User: An arginine on one target helix meets three residues of a nanobody's CDR3 loop. The target is a Mycobacteriaceae RNA polymerase sigma factor 70 region 4 type 2 domain-containing protein.

Target: MSAFDDAALRYEAALRRLPDAHSLALRLRGAGVADEVICQYLQIEPEGLDSVLELARQKLDAELQKFPKP

Starting nanobody: QVQLVESGGGLVQAGGSLRLSCAASGITIELYAMAWYRQDPGKQRALVARIDIGGSTTYDDSVKGRFTISRDNAKNTVHLQMNSLKPEDTAVYYCNAEDIFTKQNYWGQGTQVTVSS

Structure prediction before any mutation:
Amino acid sequence: MSAFDDAALRYEAALRRLPDAHSLALRLRGAGVADEVICQYLQIEPEGLDSVLELARQKLDAELQKFPKP
Amino acid sequence: QVQLVESGGGLVQAGGSLRLSCAASGITIELYAMAWYRQDPGKQRALVARIDIGGSTTYDDSVKGRFTISRDNAKNTVHLQMNSLKPEDTAVYYCNAEDIFTKQNYWGQGTQVTVSS
């Protein structure tokens, strides 16, 4: 298992522990989806996207710290 | 507190080699695109090499075949192997980390590389 596969497993496990909206925001941004489309899926105003992503990223970091690095 | 610390710079003769290292703390680099930039006095920082989270690399045309970027997520480090150095490579080299989700960027303090003819 490569270091990238181990990182993907940690990342997926951490995402599954987040609220669904935060997990969706991160998954869409990571897939390169345009911000306008992300806002449509989340049903939020464009001005709110950065705050949602920042909060979701902080929660992802907190969950990642619960997993040992590969 | 996020910190990127560069090392491995110095004075080297043309044709020589240097290996730059970037040690990260306060972040785990596995979800960051990592890059090396360089800056001549009075100019903007210019991309030298970039490595994405999947290991895909991009190089400025002037360094292709001579420089190699690599990442070690387990050690939380990034390296730039610089071979066949030229006086034109003289610059301050900066390590950069870009969060792939928020697009937040972090920068190191830089390390001087001087290539003498």
């Amino acid at each position: 298992m490569s270091a990238f596969d181990d990182a993907a497993l940690r990342y997926e496990a951490a995402l599954r522990r987040l609220p669904d909206a935060h997990s969706l925001a991160l998954r869409l941004r990571g897939a390169g989806v345009a911000d306008e489309v992300i806002c449509q899926y989340l049903q939020i105003e464009p001005e709110g996207l950065d705050s949602v992503l920042e909060l979701a990223r902080q929660k992802l970091d907190a969950e990642l710290q619960k997993f040992p690095k590969p | 507190q996020v910190q990127l610390v560069e090392s491995g710079g110095g004075l080297v003769q043309a044709g020589g080699s240097l290996r730059l290292s970037c040690a990260a703390s306060g972040i785990t680099i596995e979800l960051y695109a990592m890059a090396w930039y360089r800056q001549d006095p009075g100019k903007q920082r210019a991309l030298v090499a970039r490595i994405d989270i999947g290991g895909s690399t991009t190089y400025d045309d002037s360094v292709k075949g001579r420089f190699t970027i690599s990442r070690d997520n387990a050690k939380n480090t990034v390296h730039l192997q610089m071979n066949s150095l030229k006086p034109e490579d003289t610059a301050v080299y900066y390590c950069n980390a870009e969060d792939i989700f928020t697009k937040q960027n972090y920068w190191g303090q830089g390390t001087q590389v001087t290539v003498s003819s």

What holds them together?

Model: Every structure and binding effect here is predicted, not measured. That arginine, target R57, forms a salt bridge with binder D99 and touches binder F101 and T102. Binder E30 pairs with target R10, and binder R71 rests against target F4. This nanobody is the current lead until a trial improves on it.

User: What does the binder swap G54L do in CDR2, where glycine grazes target F4?

Model: It is predicted to be tolerated, with no real gain, so the lead stays. Leucine also only grazes target F4, although binder L31 picks up target L64.

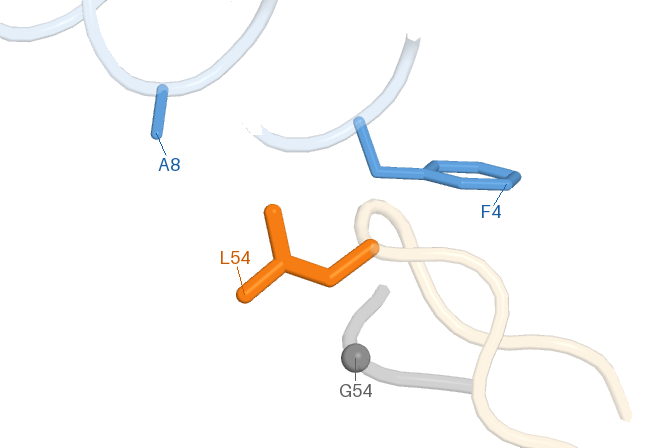
G54L is shown with the old residue in gray, the new in orange, and target F4 and A8 in blue. Dashes in these pictures mark polar contacts in a single prediction; the description keeps to bonds found in a majority of the models.

User: What about I53F+T102E? I53 skims target F4, and T102 leans on target R57.

Model: The variant is a poorer predicted binder and is dropped. Its placement is uncertain. Glutamate might be repelled by nearby target E54, but the swaps' effects cannot be separated.

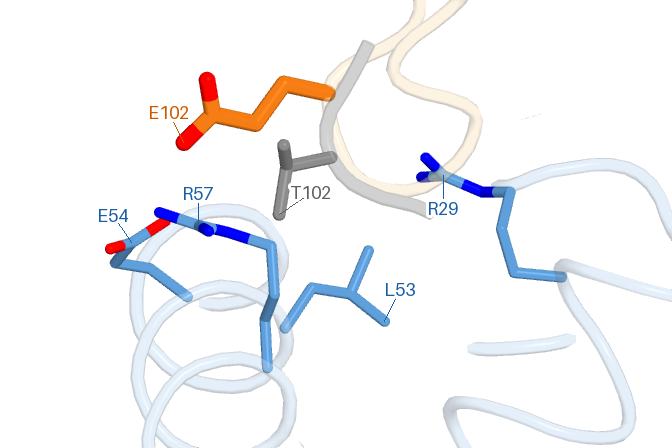
T102E is shown with target R29, L53, E54 and R57.

User: And G54F+G55S+D99G? Both glycines brush target F4, while D99 bridges to target R57.

Model: This one is less likely to bind, by the model, and is not kept. No reliable pose emerges. Losing the salt bridge is a plausible cause, as is stiffening CDR2.

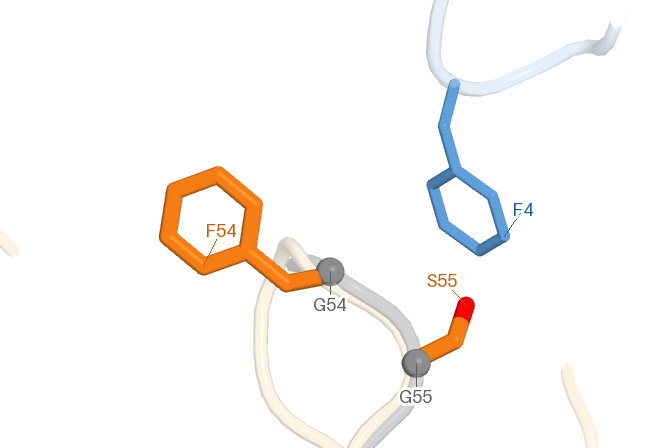
G54F and G55S are laid onto the earlier pose, beside target F4.

User: How does L31Y+I53F+I100L fare? L31 rests on target Y11; I53 and I100 lightly touch target F4 and R29, respectively.

Model: The combination is predicted to be damaging, so the lead stands. The new contacts are unresolved, though two added rings may crowd the interface.

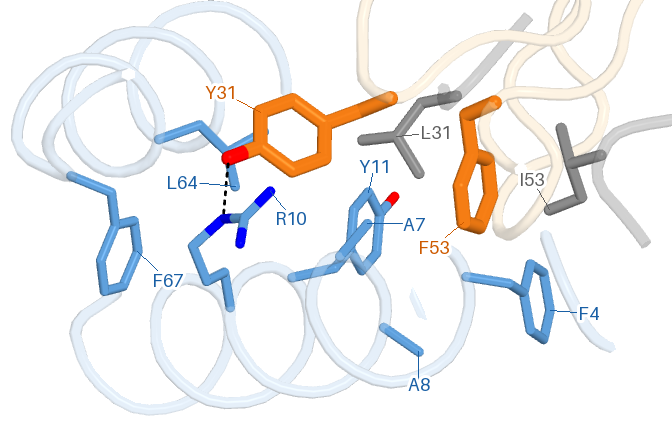
L31Y and I53F appear with target residues including F4, Y11 and L64.

User: What of T28K alone? This CDR1 threonine lies against target K69.

Model: It makes a poorer predicted binder, with no dependable placement, and is discarded. Repulsion between the two lysines could be responsible.

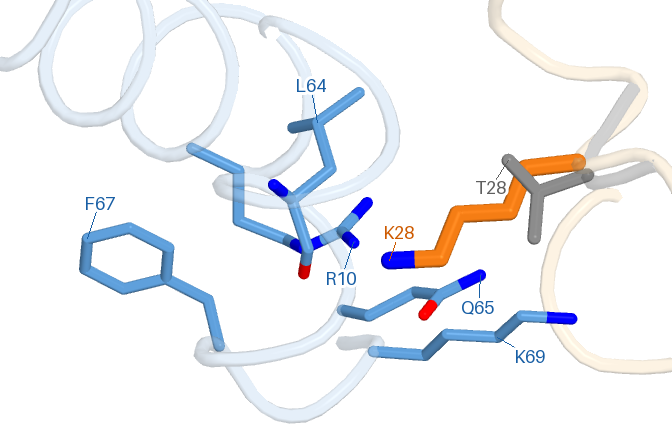
T28K is laid onto the earlier pose, with target R10, F67 and K69.

User: And I53M+G54L+K103R? I53 and G54 hardly reach target F4, and K103 skims target R29.

Model: This design is more likely to bind, by the model, and becomes the current lead. The pose shifts: M53 meets target Y11 and G30, and L54 meets target Y11, E12 and L15. R103 forms a salt bridge with target D35 while lying against target R29 despite their like charges. Binder R50 and I100 gain hydrogen bonds, but D99 loses target R57 and F101 loses target Y11. The added packing and polar bonds probably outweigh those losses, though no single swap can take credit.

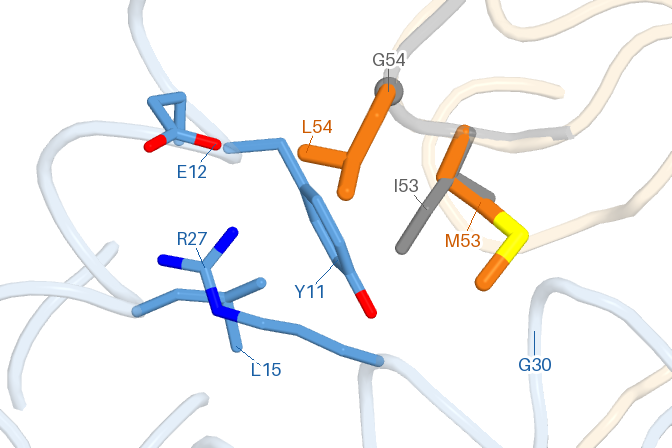
G54L and I53M appear with target Y11, E12, L15 and G30, the old binder laid onto the new pose.

User: What does L31G do to that lead? The leucine contacts target Y11.

Model: It is predicted to be severely damaging, and leucine stays. The model cannot place the variant reliably. Glycine removes the side chain and may also loosen CDR1.

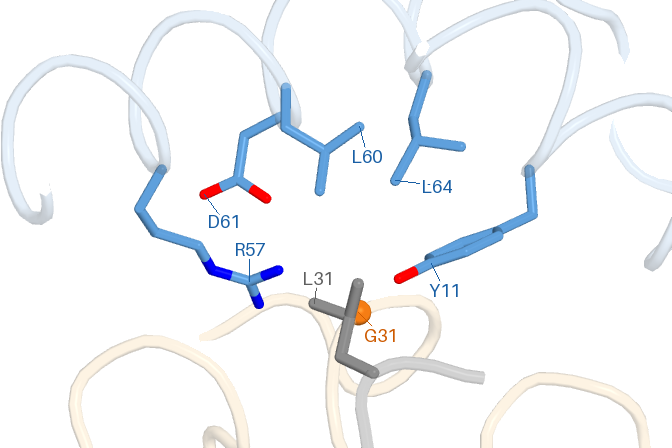
L31G is shown with target Y11, R57, L60 and L64.

User: What about T28Q+R50H? T28 now just brushes target K69, and R50 hydrogen-bonds to the backbone of target G30 and A31.

Model: The result is a far poorer predicted binder and is set aside. Its pose is unclear. Histidine may be too short for those bonds, though T28Q could contribute.

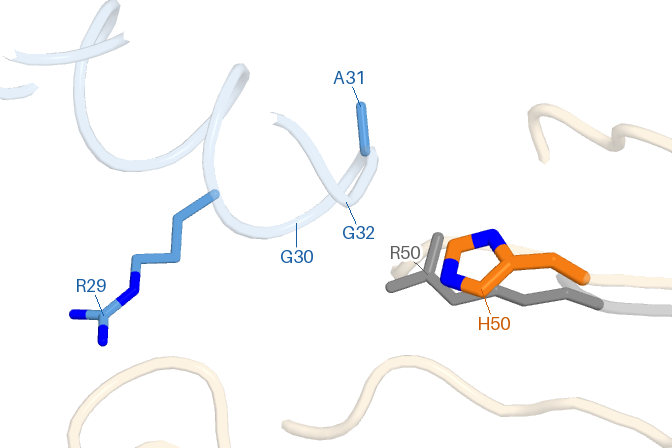
R50H appears beside target R29, G30, A31 and G32.

User: And I100Y+F101V? I100 lies against target R29 and G30, with a backbone hydrogen bond to the former; F101 contacts target L26 and R57.

Model: This variant is much less likely to bind, by the model, so the lead holds. Its contacts are uncertain. Valine may underfill the ring's space, or tyrosine may crowd the loop.

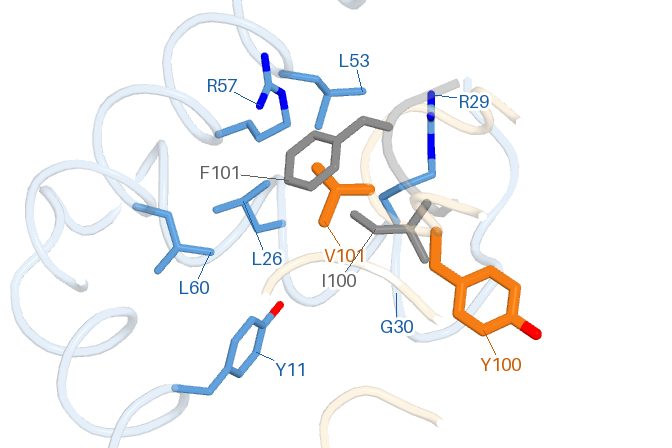
F101V and I100Y are shown with target L26, R29, G30 and R57.

User: How about R50L+D52F+I100V? R50 bonds to target G30 and A31, D52 grazes both, and I100 meets target R29 and G30.

Model: Together they are predicted to be highly damaging, and none is kept. No convincing pose appears. Greasy replacements for two charged residues may suit this stretch of target backbone poorly.

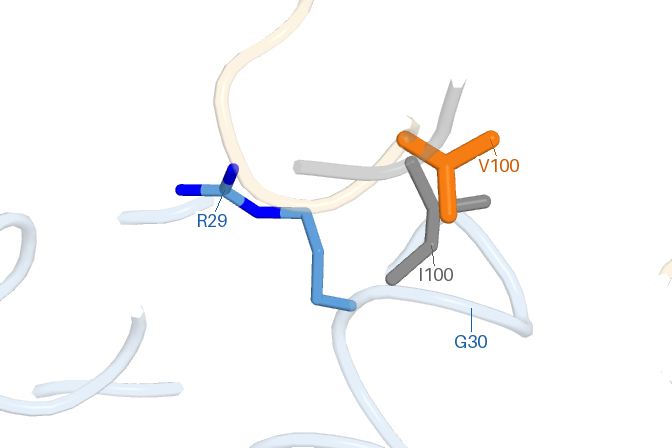
I100V is shown beside target R29 and G30.

User: What happens with L31T+Q104K? L31 sits against target Y11, and Q104 has no lasting contact.

Model: The pair gives a better predicted binder, now the current lead. In a shifted pose, T31 and binder Y32 both hydrogen-bond to target R57, with Y32 also pressing against it. Binder L54 trades target Y11 and E12 for A8, and binder R50 loses its bond to target G30. Threonine offers a hydroxyl that leucine and glycine lack, which may explain the gain, though Q104K is not ruled out.

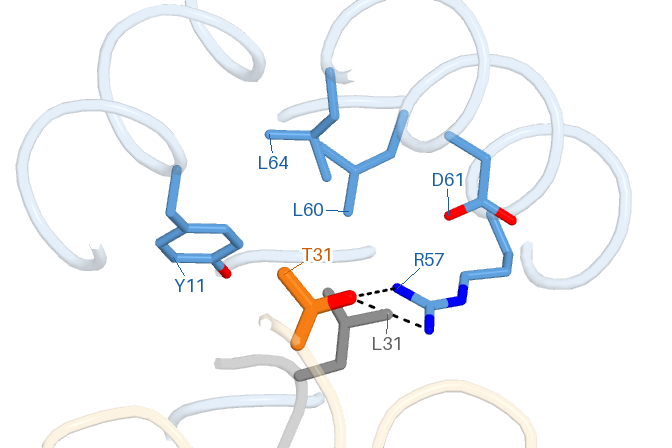
L31T appears with target Y11, R57, L60 and L64.

User: And Y32F+L54F+F101L? Y32 bonds to target R57, L54 touches target A8, and F101 now contacts target Y11, L26, G30 and R57, with a backbone bond to R29.

Model: That design is far less likely to bind, by the model, and is dropped. F32, lacking the hydroxyl, scarcely reaches target R57. L101 keeps the backbone bond but loses target Y11 and G30, while F54 still touches target A8. The losses at binder positions 32 and 101 are the likeliest causes.

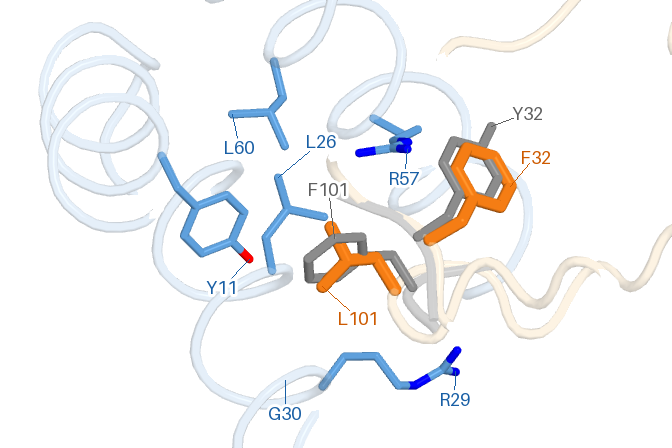
F101L and Y32F are shown with target Y11, L26, G30 and R57.

User: What does L54D do, given that the leucine rests on target A8?

Model: It is predicted to be advantageous and joins the current lead. Aspartate only skims target F4, but binder I51 now settles against that ring. Position 54 may be exposed enough to favor a charged residue, although its own contacts do not explain the gain.

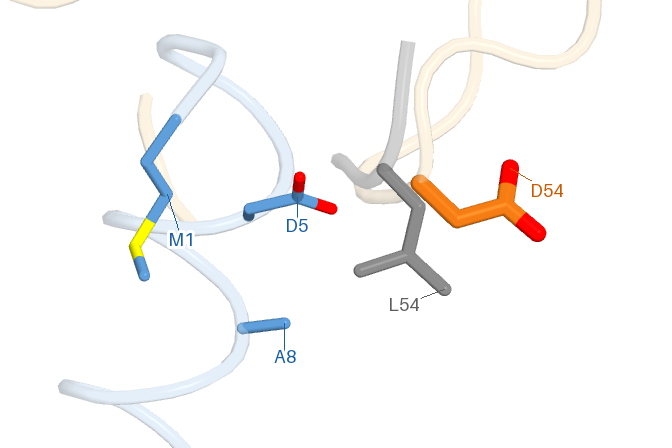
L54D is shown with target M1, D5 and A8.

User: What about I100L? By now I100 only brushes target R29 and G30.

Model: It yields a poorer predicted binder, so isoleucine stays. Leucine grazes target R29, binder T31 gains target L64, and binder K104 bridges to target E54. These contacts leave the decline unexplained.

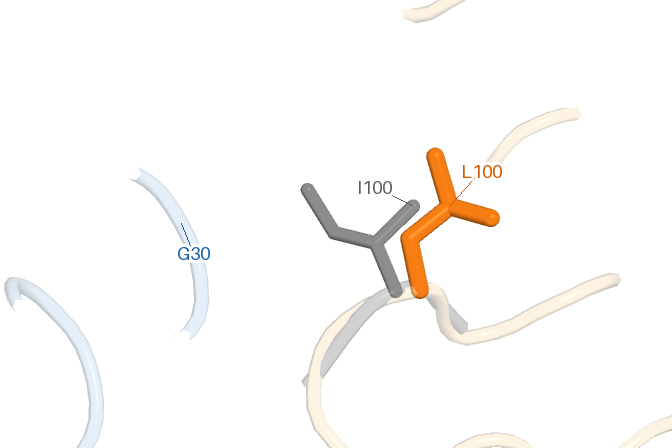
I100L appears beside target G30.

User: And I51T+D99E? I51 lies on target F4, and D99 again has its salt bridge with target R57.

Model: The pair is predicted to be very damaging and is rejected. No trustworthy placement results. Threonine may be too small and polar for the ring, or glutamate too long for the bridge.

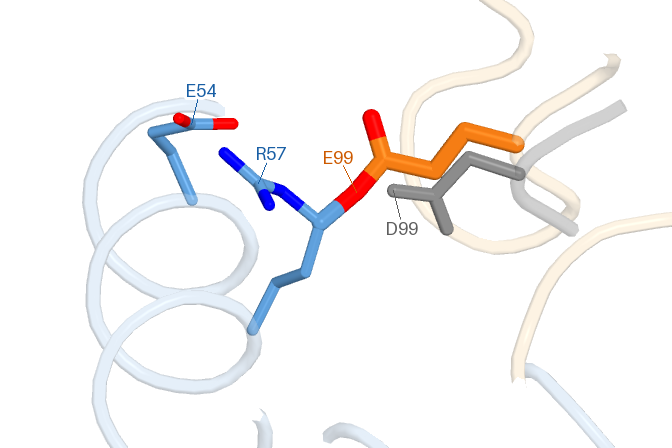
D99E is shown with target E54 and R57.

User: How does I51M fare, at the same contact with target F4?

Model: It is about as likely to bind, by the model, so the lead is unchanged. Methionine keeps the contact, suggesting that another hydrophobic side chain can serve. Binder K104 gains a bridge to target E54, while binder E30 loses packing against target R10.

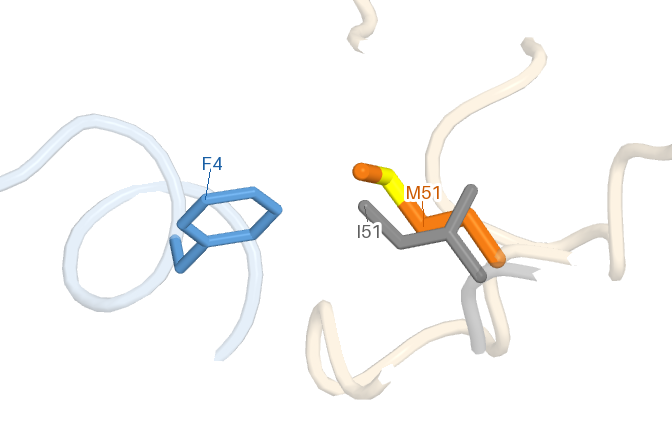
I51M appears next to target F4.

User: What about I51L+T102L? I51 touches target F4, and T102 lies against target E54 and R57.

Model: This is a better predicted binder and becomes the current lead. L51 retains target F4, and L102 adds target L53 to its contacts, although binder E30 packs less against target R10. Leucine's longer nonpolar reach at 102 plausibly helps, but neither swap is tried alone.

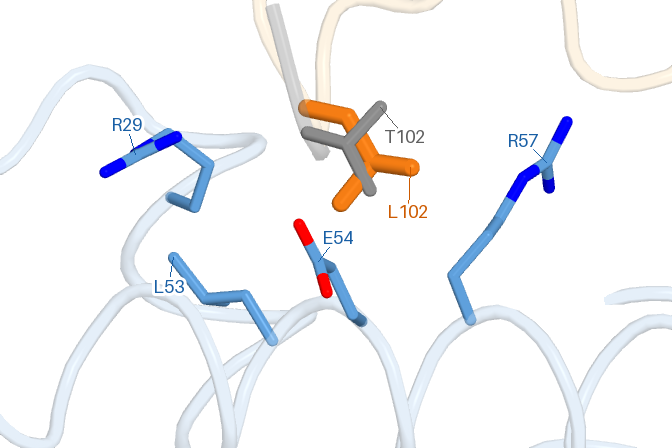
T102L is shown with target R29, L53, E54 and R57.

User: Which design is best overall?

Model: That latest lead, which carries L31T+I51L+I53M+G54D+T102L+K103R+Q104K. It is a far better predicted binder than the start, with a confidently modelled interface.

Final nanobody: QVQLVESGGGLVQAGGSLRLSCAASGITIETYAMAWYRQDPGKQRALVARLDMDGSTTYDDSVKGRFTISRDNAKNTVHLQMNSLKPEDTAVYYCNAEDIFLRKNYWGQGTQVTVSS

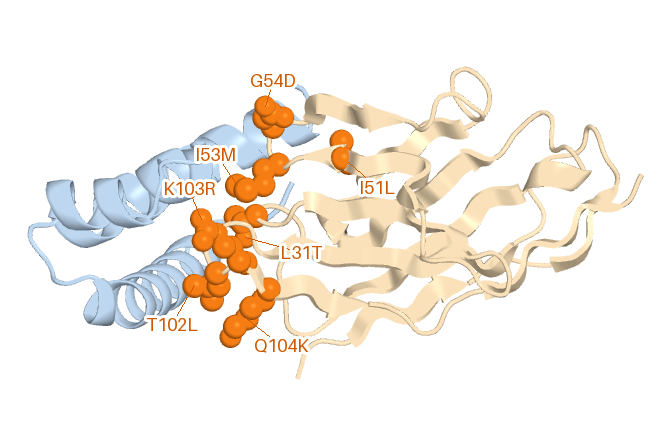
The final complex shows the target in pale blue, the binder in pale orange, and changed side chains as orange spheres.

User: What does this target want from a binder?

Model: The predictions favor surrounding target R57 with hydroxyls from binder T31 and Y32 and a short acid at D99. They favor an aromatic F101 against target Y11, L26, R29, G30 and R57, with nonpolar binder L51, M53 and L102 meeting target F4, Y11 and L53, respectively. Binder E30 and R103 supply opposite charges to target R10 and D35, and binder position 54 does better with aspartate than leucine.

Single swaps argue against lysine at binder position 28, glycine at 31 and leucine at 100. Less certainly, because those swaps come in groups, the predictions also disfavor a ring at 53, removing the Y32 hydroxyl, shrinking F101 or replacing D99.